The target is a Gfo/Idh/MocA family oxidoreductase from Pseudomonadota.

Target sequence: MRIALAGAGAFGEKHLDGLKNIVGVTVTSLVGRRLDATQAIADKYGIDHATTELADTLARDDVDAVIL

Starting binder sequence: SLESLVEGRKFSSPEDAANFAIDFLKFYESFLKAAGLKPFEKDENGNYVIRMQLLVVKKGNKFEIVPAPEGTFPDDEAYQKYYAELIKAQ

Backbone model:
Amino acid sequence: MRIALAGAGAFGEKHLDGLKNIVGVTVTSLVGRRLDATQAIADKYGIDHATTELADTLARDDVDAVIL
Amino acid sequence: SLESLVEGRKFSSPEDAANFAIDFLKFYESFLKAAGLKPFEKDENGNYVIRMQLLVVKKGNKFEIVPAPEGTFPDDEAYQKYYAELIKAQ
Repeated sequence: MRIALAGAGAFGEKHLDGLKNIVGVTVTSLVGRRLDATQAIADKYGIDHATTELADTLARDDVDAVIL
Repeated sequence: SLESLVEGRKFSSPEDAANFAIDFLKFYESFLKAAGLKPFEKDENGNYVIRMQLLVVKKGNKFEIVPAPEGTFPDDEAYQKYYAELIKAQ
């Protein structure tokens, strides 16, 4: 299942830490308030897409669900 | 409750789903703040507390709003298991 996460700050990274240990789950998109900070977190976790627009993430063919 | 406010909501466009989810979470966060509560926090006993969380799930050509159960979790492992079960249920 391909998941996106919308959320910034310390709780966002807590979610990402948990998600990467789940078999059959891949995080493909990250949505945040500031693009530069969001991109830095995406790079840290190997996430291919970062955006400030939730709709962009929802429109992607490689996202099955978004956690907000 | 959060569940009763959003349960069964479906949208045909990503923009409509996004706007609803964002607007609802802004409203609910304001509601929690007025009550002196935070959407996410670590309580005095070290538990993770989740009061506000939604999923937007793509099913066919529709976007469905799914409320996540609110809860208090004693450690990182319990919190991560909660996510694993929530995602697998979709």

All structures and binding outcomes here are computational predictions, not measurements.

Trial 1 makes the mutation I87L, and modeling suggests that the binder retains its affinity for the target. In the binder's third helix, I87 rests against the target's M1, I3, V25 and I67, and leucine reaches the same residues. This hydrophobic patch appears to accept either shape. The starting binder remains the best design so far.

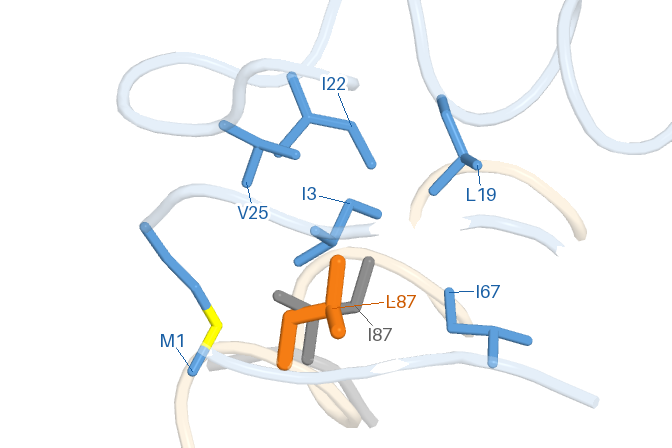
I87L beside target M1, I3, V25 and I67, with the old side chain in gray, the new one in orange and target residues in blue. These views use one predicted model apiece and draw its polar contacts as dashes; the discussion ignores those that don't recur across predictions.

Trial 2 combines F40G, E41L, F63K and Y83F, which are predicted to render the binder far less sticky. Beforehand, binder F40 lies against target F11, which E41 only grazes. Binder F63 meets target L58, and binder Y83 hydrogen-bonds to target H15. The variant cannot be placed reliably on the target. Losing two aromatic rings and a hydroxyl could all matter, but no mutation can be singled out.

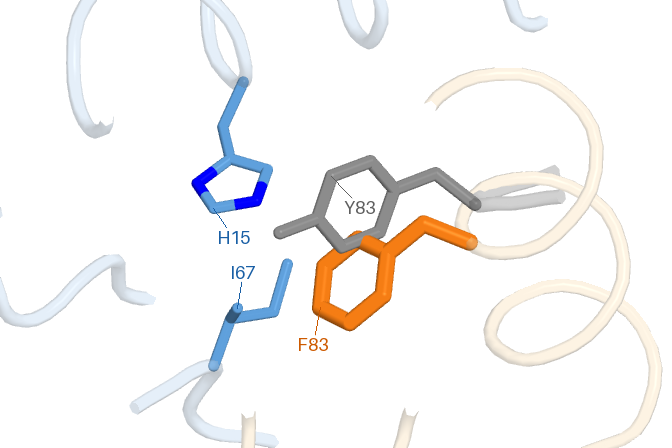
Y83F with target H15 and I67.

Carrying F40Q, E41Q, K42A and L55E in trial 3, the binder is expected to attach far less firmly. The first three positions lie on its second strand, near target F11, while L55 on its fourth strand brushes target V66 and I67. No dependable binding arrangement emerges. A charge beside those nonpolar residues may be costly, though the trial does not isolate it.

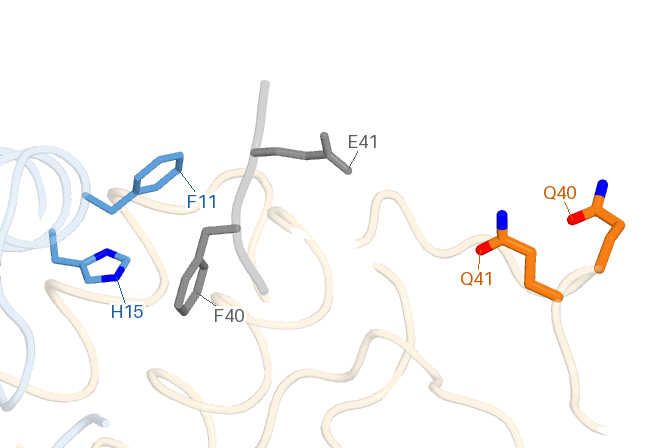
F40Q and E41Q near target F11 and H15, with the variant laid onto the earlier design's pose.

In trial 4, K58D with Y83F seems to hurt predicted binding. On the binder's fourth strand, K58 hydrogen-bonds to the backbone of target L58, R60 and V63. Aspartate keeps the main-chain bond to target D64 but loses those others, plausibly because it is short and cannot donate hydrogen bonds as lysine does. Binder F83 still touches target H15 and I67, but neither it nor binder Y79 now hydrogen-bonds to H15. Either mutation could be responsible.

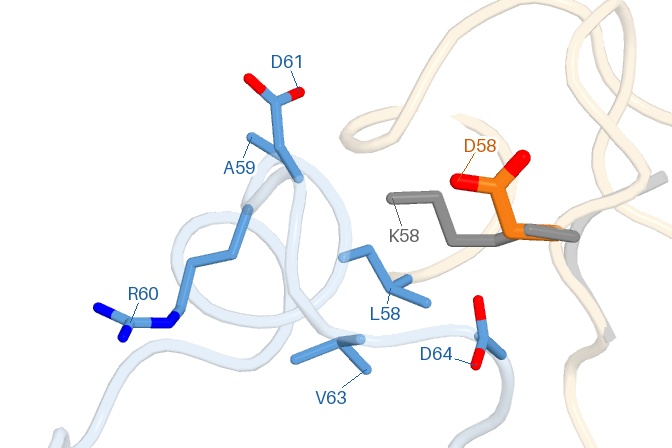
K58D beside target L58, R60, V63 and D64.

Trial 5 gives the P14W and Y79H variant, which should, by prediction, bind about as well as the best design so far. In the binder's second helix, P14 touches target L58 and A59, whereas tryptophan spreads over target L58, V63, D64 and V66. Meanwhile, binder A18 and I22 lose their target contacts. In the third helix, H79 keeps target K14 but trades H15 for G18. Gains and losses may cancel, and neither mutation is kept.

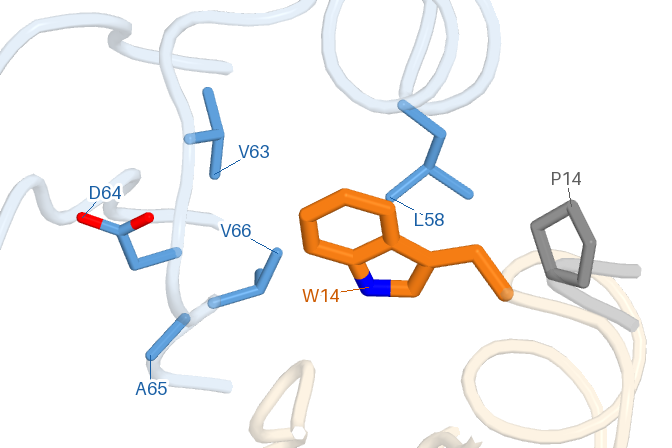
P14W with target L58, V63, D64 and V66, with the old binder laid onto the new pose.

With V56W in trial 6, the binder is predicted to associate far less readily. Binder V56, on the fourth strand, pairs its backbone with target V66 and sets its side chain against target L58. Tryptophan preserves the pairing but contacts target L68 instead, and binder I22, Y48 and K58 each lose an interaction. The ring is probably too bulky to fit without disturbing the surrounding interface.

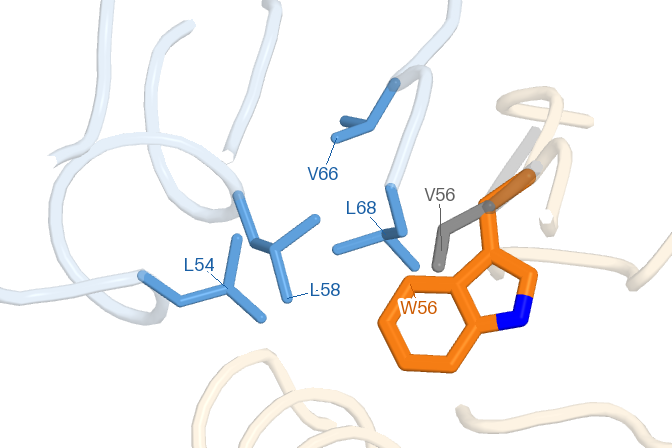
V56W among target L54, L58, V66 and L68.

Trial 7 makes K58E, and modeling suggests a large loss of affinity. The variant has no trustworthy placement, so its contacts are unknown. A likely reason for the loss is that the target backbone oxygens that suit lysine's positive amino group are poor partners for a carboxylate.

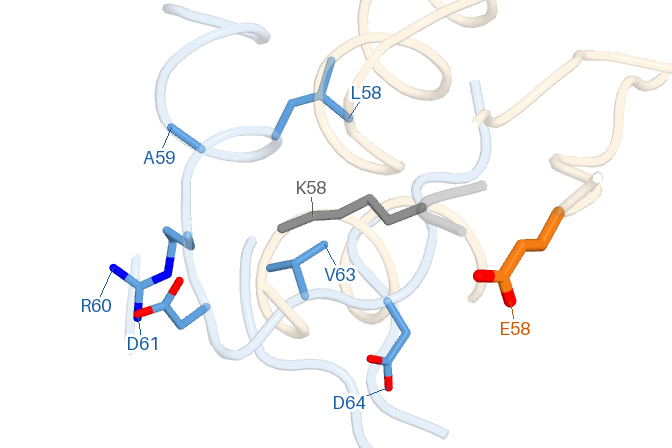
K58E near target L58, R60, V63 and D64, with the variant laid onto the earlier design's pose.

In trial 8, L55R renders the modeled binder far less sticky. Binder L55 only skims target V66 and I67, and arginine does the same. The contacts do not explain this result.

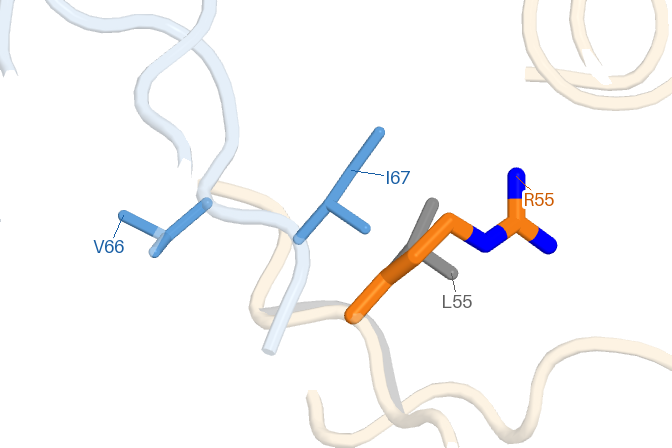
L55R beside target V66 and I67.

Carrying A18K, L54M, F63Y and D76N in trial 9, the binder is predicted to attach much less firmly. In its second helix, K18 keeps alanine's contact with target L54 but loses target A55. In its third helix, D76 forms a salt bridge with target K14, which neutral asparagine replaces with packing and a bond to that residue's backbone. Binder M54 still pairs with target L68, and binder Y63 still meets target L58. Crowding at position 18 and the lost charge pair are both plausible causes.

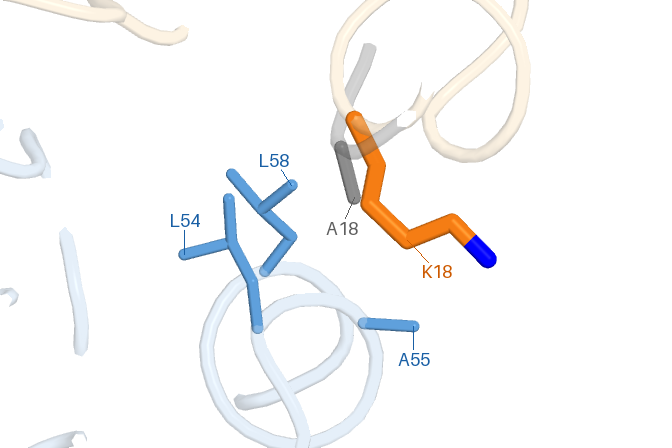
A18K with target L54, A55 and L58.

In trial 10, the combination of F40Q, K42I, P67V and I87L seems to help predicted binding. Binder Q40 stays against target F11 and adds a hydrogen bond to target H15, while I42 settles onto the F11 ring that lysine hardly reached. Binder position 67, on the fifth strand, has no lasting target contact before or after, and L87 keeps the same partners. Since I87L alone was neutral, the second-strand contacts are a reasonable but unproven explanation. All four mutations are carried forward in the new best design so far.

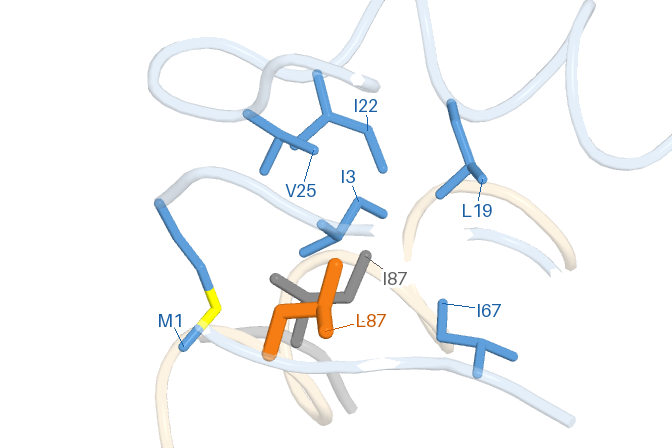
I87L among target M1, I3, V25 and I67.

Trial 11 gives the Y48W, Q53W, V56L and Y83V variant, which is expected to bind less tightly than the best design so far. On the binder's third strand, W48 covers target F11, K14 and H15 where tyrosine only brushed K14, and binder L56 adds target L68. However, the binder's loop residue 53 loses target I67, V83 gives up target H15 and L19, and binder L87 leaves target I3 and V25. The added contacts apparently cannot make up for these losses.

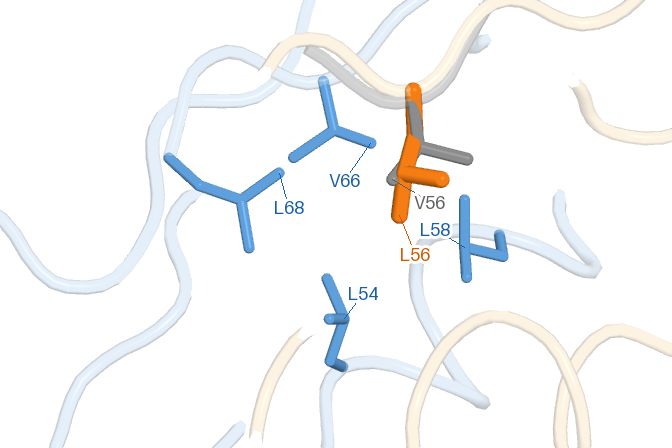
V56L among target L54, L58, V66 and L68.

With L87E in trial 12, the binder is computed to associate far less readily. Leucine's packing against target M1, I3, V25 and I67 gives way to glancing contact with M1 and G24, and binder Q40 loses its bond to target H15. Burying a carboxylate means stripping away its water, which probably explains why this patch accepts leucine or isoleucine but not glutamate.

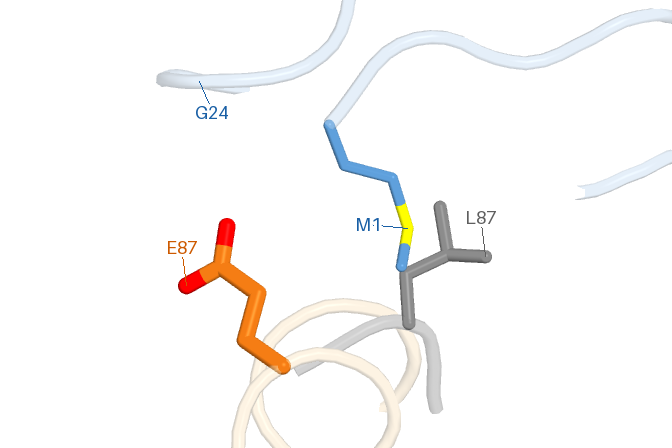
L87E near target M1 and G24, with the old binder laid onto the new pose.

Trial 13 makes Q40V, and modeling suggests that affinity is about unchanged. Valine still lies against target F11 but cannot hydrogen-bond to H15, and binder L87 loses touch with target I67. The glutamine's hydrogen bond therefore looks dispensable, at least while F11 stays covered. Q40 is retained.

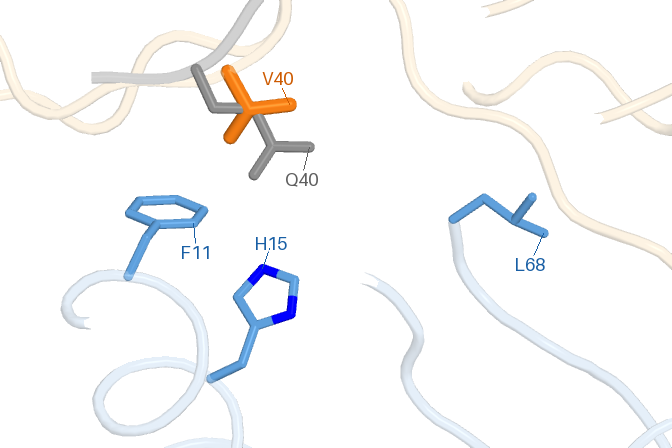
Q40V with target F11, H15 and L68.

Trial 14 combines E15M, I22M, Y48K and F63Y, which are predicted to make the binder much less sticky. Beforehand, binder I22 and F63 rest on target L54 and L58 respectively, while binder E15 grazes target A55 and binder Y48 grazes target K14. No convincing complex results. Lysine near target K14 could be repelled, but the four effects cannot be separated.

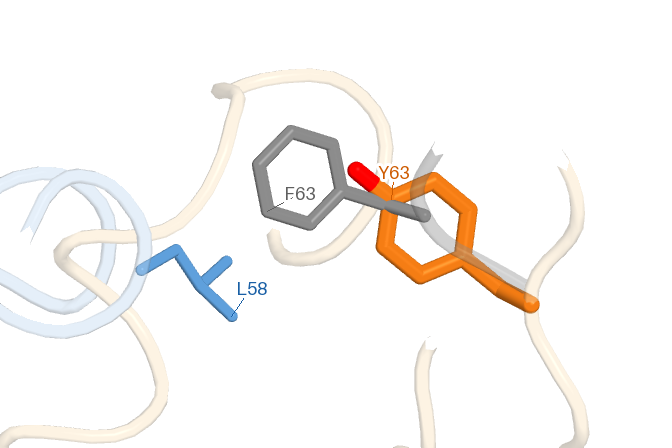
F63Y beside target L58, with the variant laid onto the earlier design's pose.

Carrying K58I in trial 15, the binder is expected to attach far less firmly. In the best design so far, this lysine bonds to the backbone of target L58 and R60 and lies along target D64. With isoleucine, the binder's position becomes uncertain. A neutral replacement fares badly just as glutamate did, suggesting that lysine's reach, charge or hydrogen bonding is itself useful.

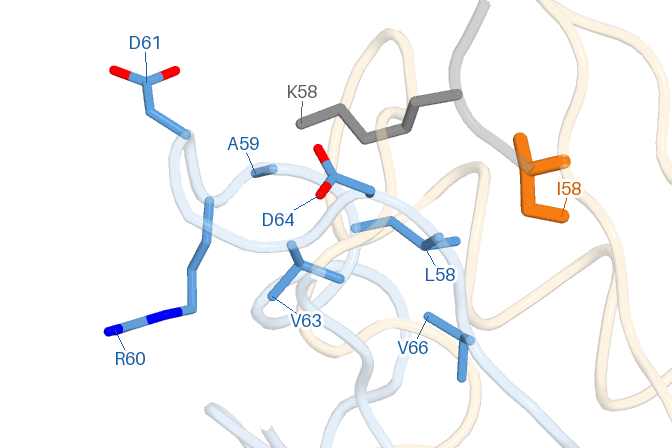
K58I near target L58, R60 and D64, with the variant laid onto the earlier design's pose.

In trial 16, A18V seems to hurt predicted binding badly. Binder A18 fits against target L54 and A55, and the valine variant has no reliable fit to inspect. There may be room here for little more than a methyl group, which would also agree with the result for the variant containing A18K.

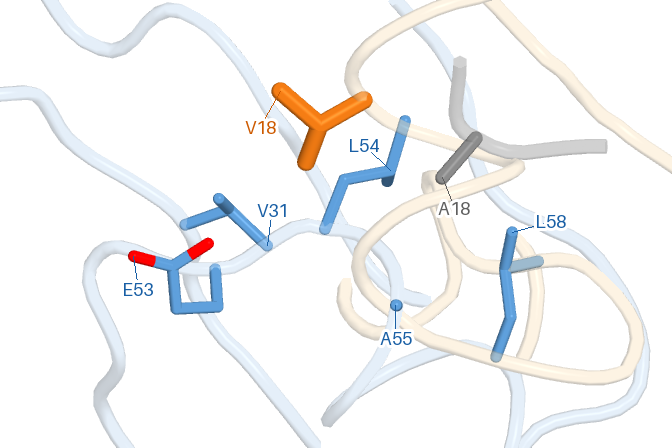
A18V near target L54, A55 and L58, with the variant laid onto the earlier design's pose.

Trial 17 gives the Y79L variant, which should, by prediction, bind more tightly than the best design so far. Binder Y79 touches and hydrogen-bonds to target H15, whereas leucine merely brushes target K14. Elsewhere, binder Q80 gains contact with target I22, and binder K58 gains packing against target L58 and V63. The smaller side chain may let the binder settle better, despite the lost hydrogen bond. Y79L is carried forward.

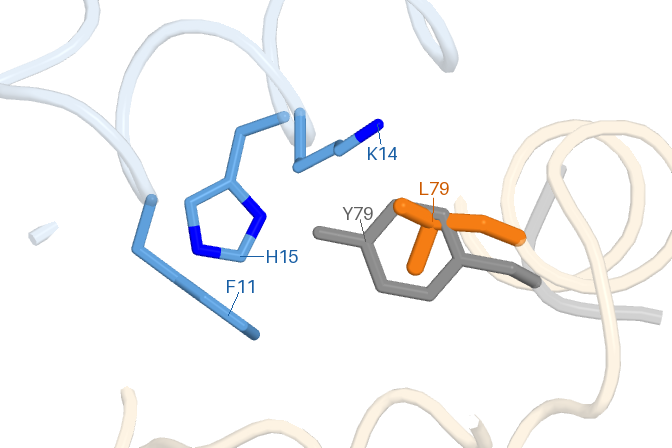
Y79L with target F11, K14 and H15.

With E29D and F63W in trial 18, the binder is predicted to associate more readily. Position 29, in its second helix, has no persistent target contact in either form. On its fifth strand, F63 rests on target L58, while tryptophan only skims target V63 and D64. Binder K58 also loses its packing against target L58 and its bonds to the backbone of target L58 and R60. The contacts do not account for the gain, and both mutations are carried forward.

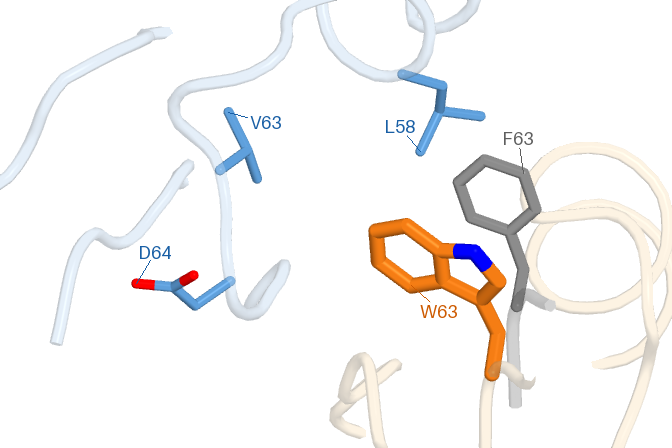
F63W near target L58, V63 and D64.

Trial 19 makes Y83G, and modeling suggests that the binder loses affinity. From the third helix, Y83 spans target H15, G18, L19 and I67 and hydrogen-bonds to H15. Glycine scarcely reaches target I22, and binder Y48 also lets go of H15, although binder Q53 gains a bond to it. Removing the ring probably leaves a gap, and glycine tends to destabilize helices. Y83 is retained.

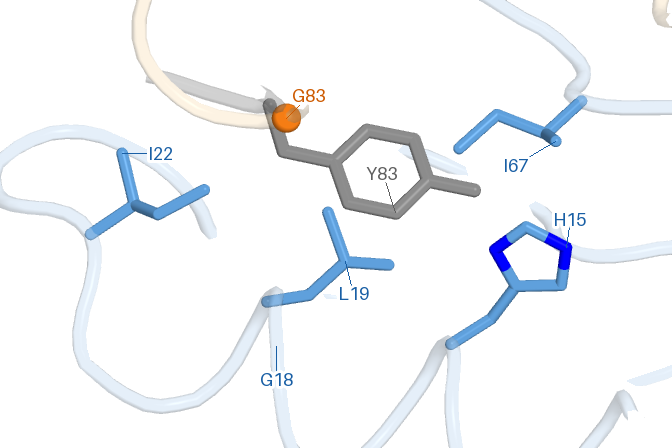
Y83G among target H15, G18, L19, I22 and I67.

The best design overall is the one from trial 18, carrying E29D, F40Q, K42I, F63W, P67V, Y79L and I87L. It is predicted to bind far better than the starting binder, and its interface is modeled with confidence.

Final binder sequence: SLESLVEGRKFSSPEDAANFAIDFLKFYDSFLKAAGLKPQEIDENGNYVIRMQLLVVKKGNKWEIVVAPEGTFPDDEALQKYYAELLKAQ

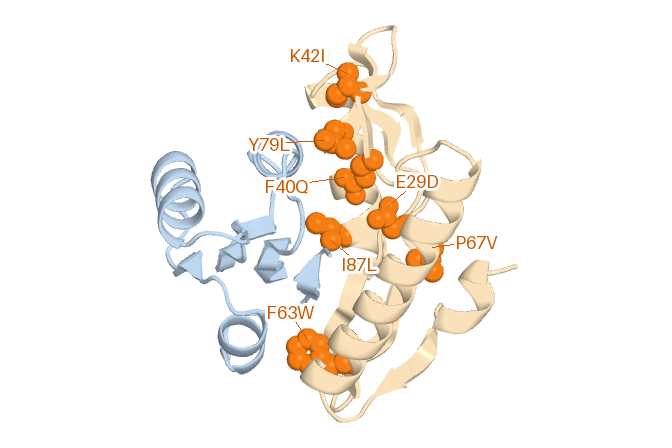
The whole final complex, with the target in pale blue, the binder in pale orange and side chains that differ from the start as orange spheres.

Against this target, the predictions favor a binder that pairs with an exposed strand edge and covers the hydrophobic surfaces beside it. The backbones of binder L54, V56 and K58 bond to target L68, V66 and D64 respectively. Along that binder strand, the preferred side chains are leucine at 55, a compact valine at 56 and lysine at 58, even though the lysine's bonds to target L58, R60 and V63 do not survive in the final design.

On the binder's third helix, the predictions favor leucine or isoleucine at 87 for target M1, I3 and V25, tyrosine at 83 for target H15, G18, L19 and I67, and leucine over tyrosine at 79. Binder D76 supplies a salt bridge to target K14, though its value is never tested alone. Binder Q40, I42 and Y48 cover target F11, with valine serving about as well at 40. Binder D29, W63 and V67, like I42, are supported only as parts of combinations.

The predictions argue against enlarging binder A18, and against tryptophan at 56, a charge at 55, glutamate at 87, an acidic residue or isoleucine at 58, and removal of the ring at 83. They appear to reward side chains of suitable size and polarity more consistently than added contacts or hydrogen bonds.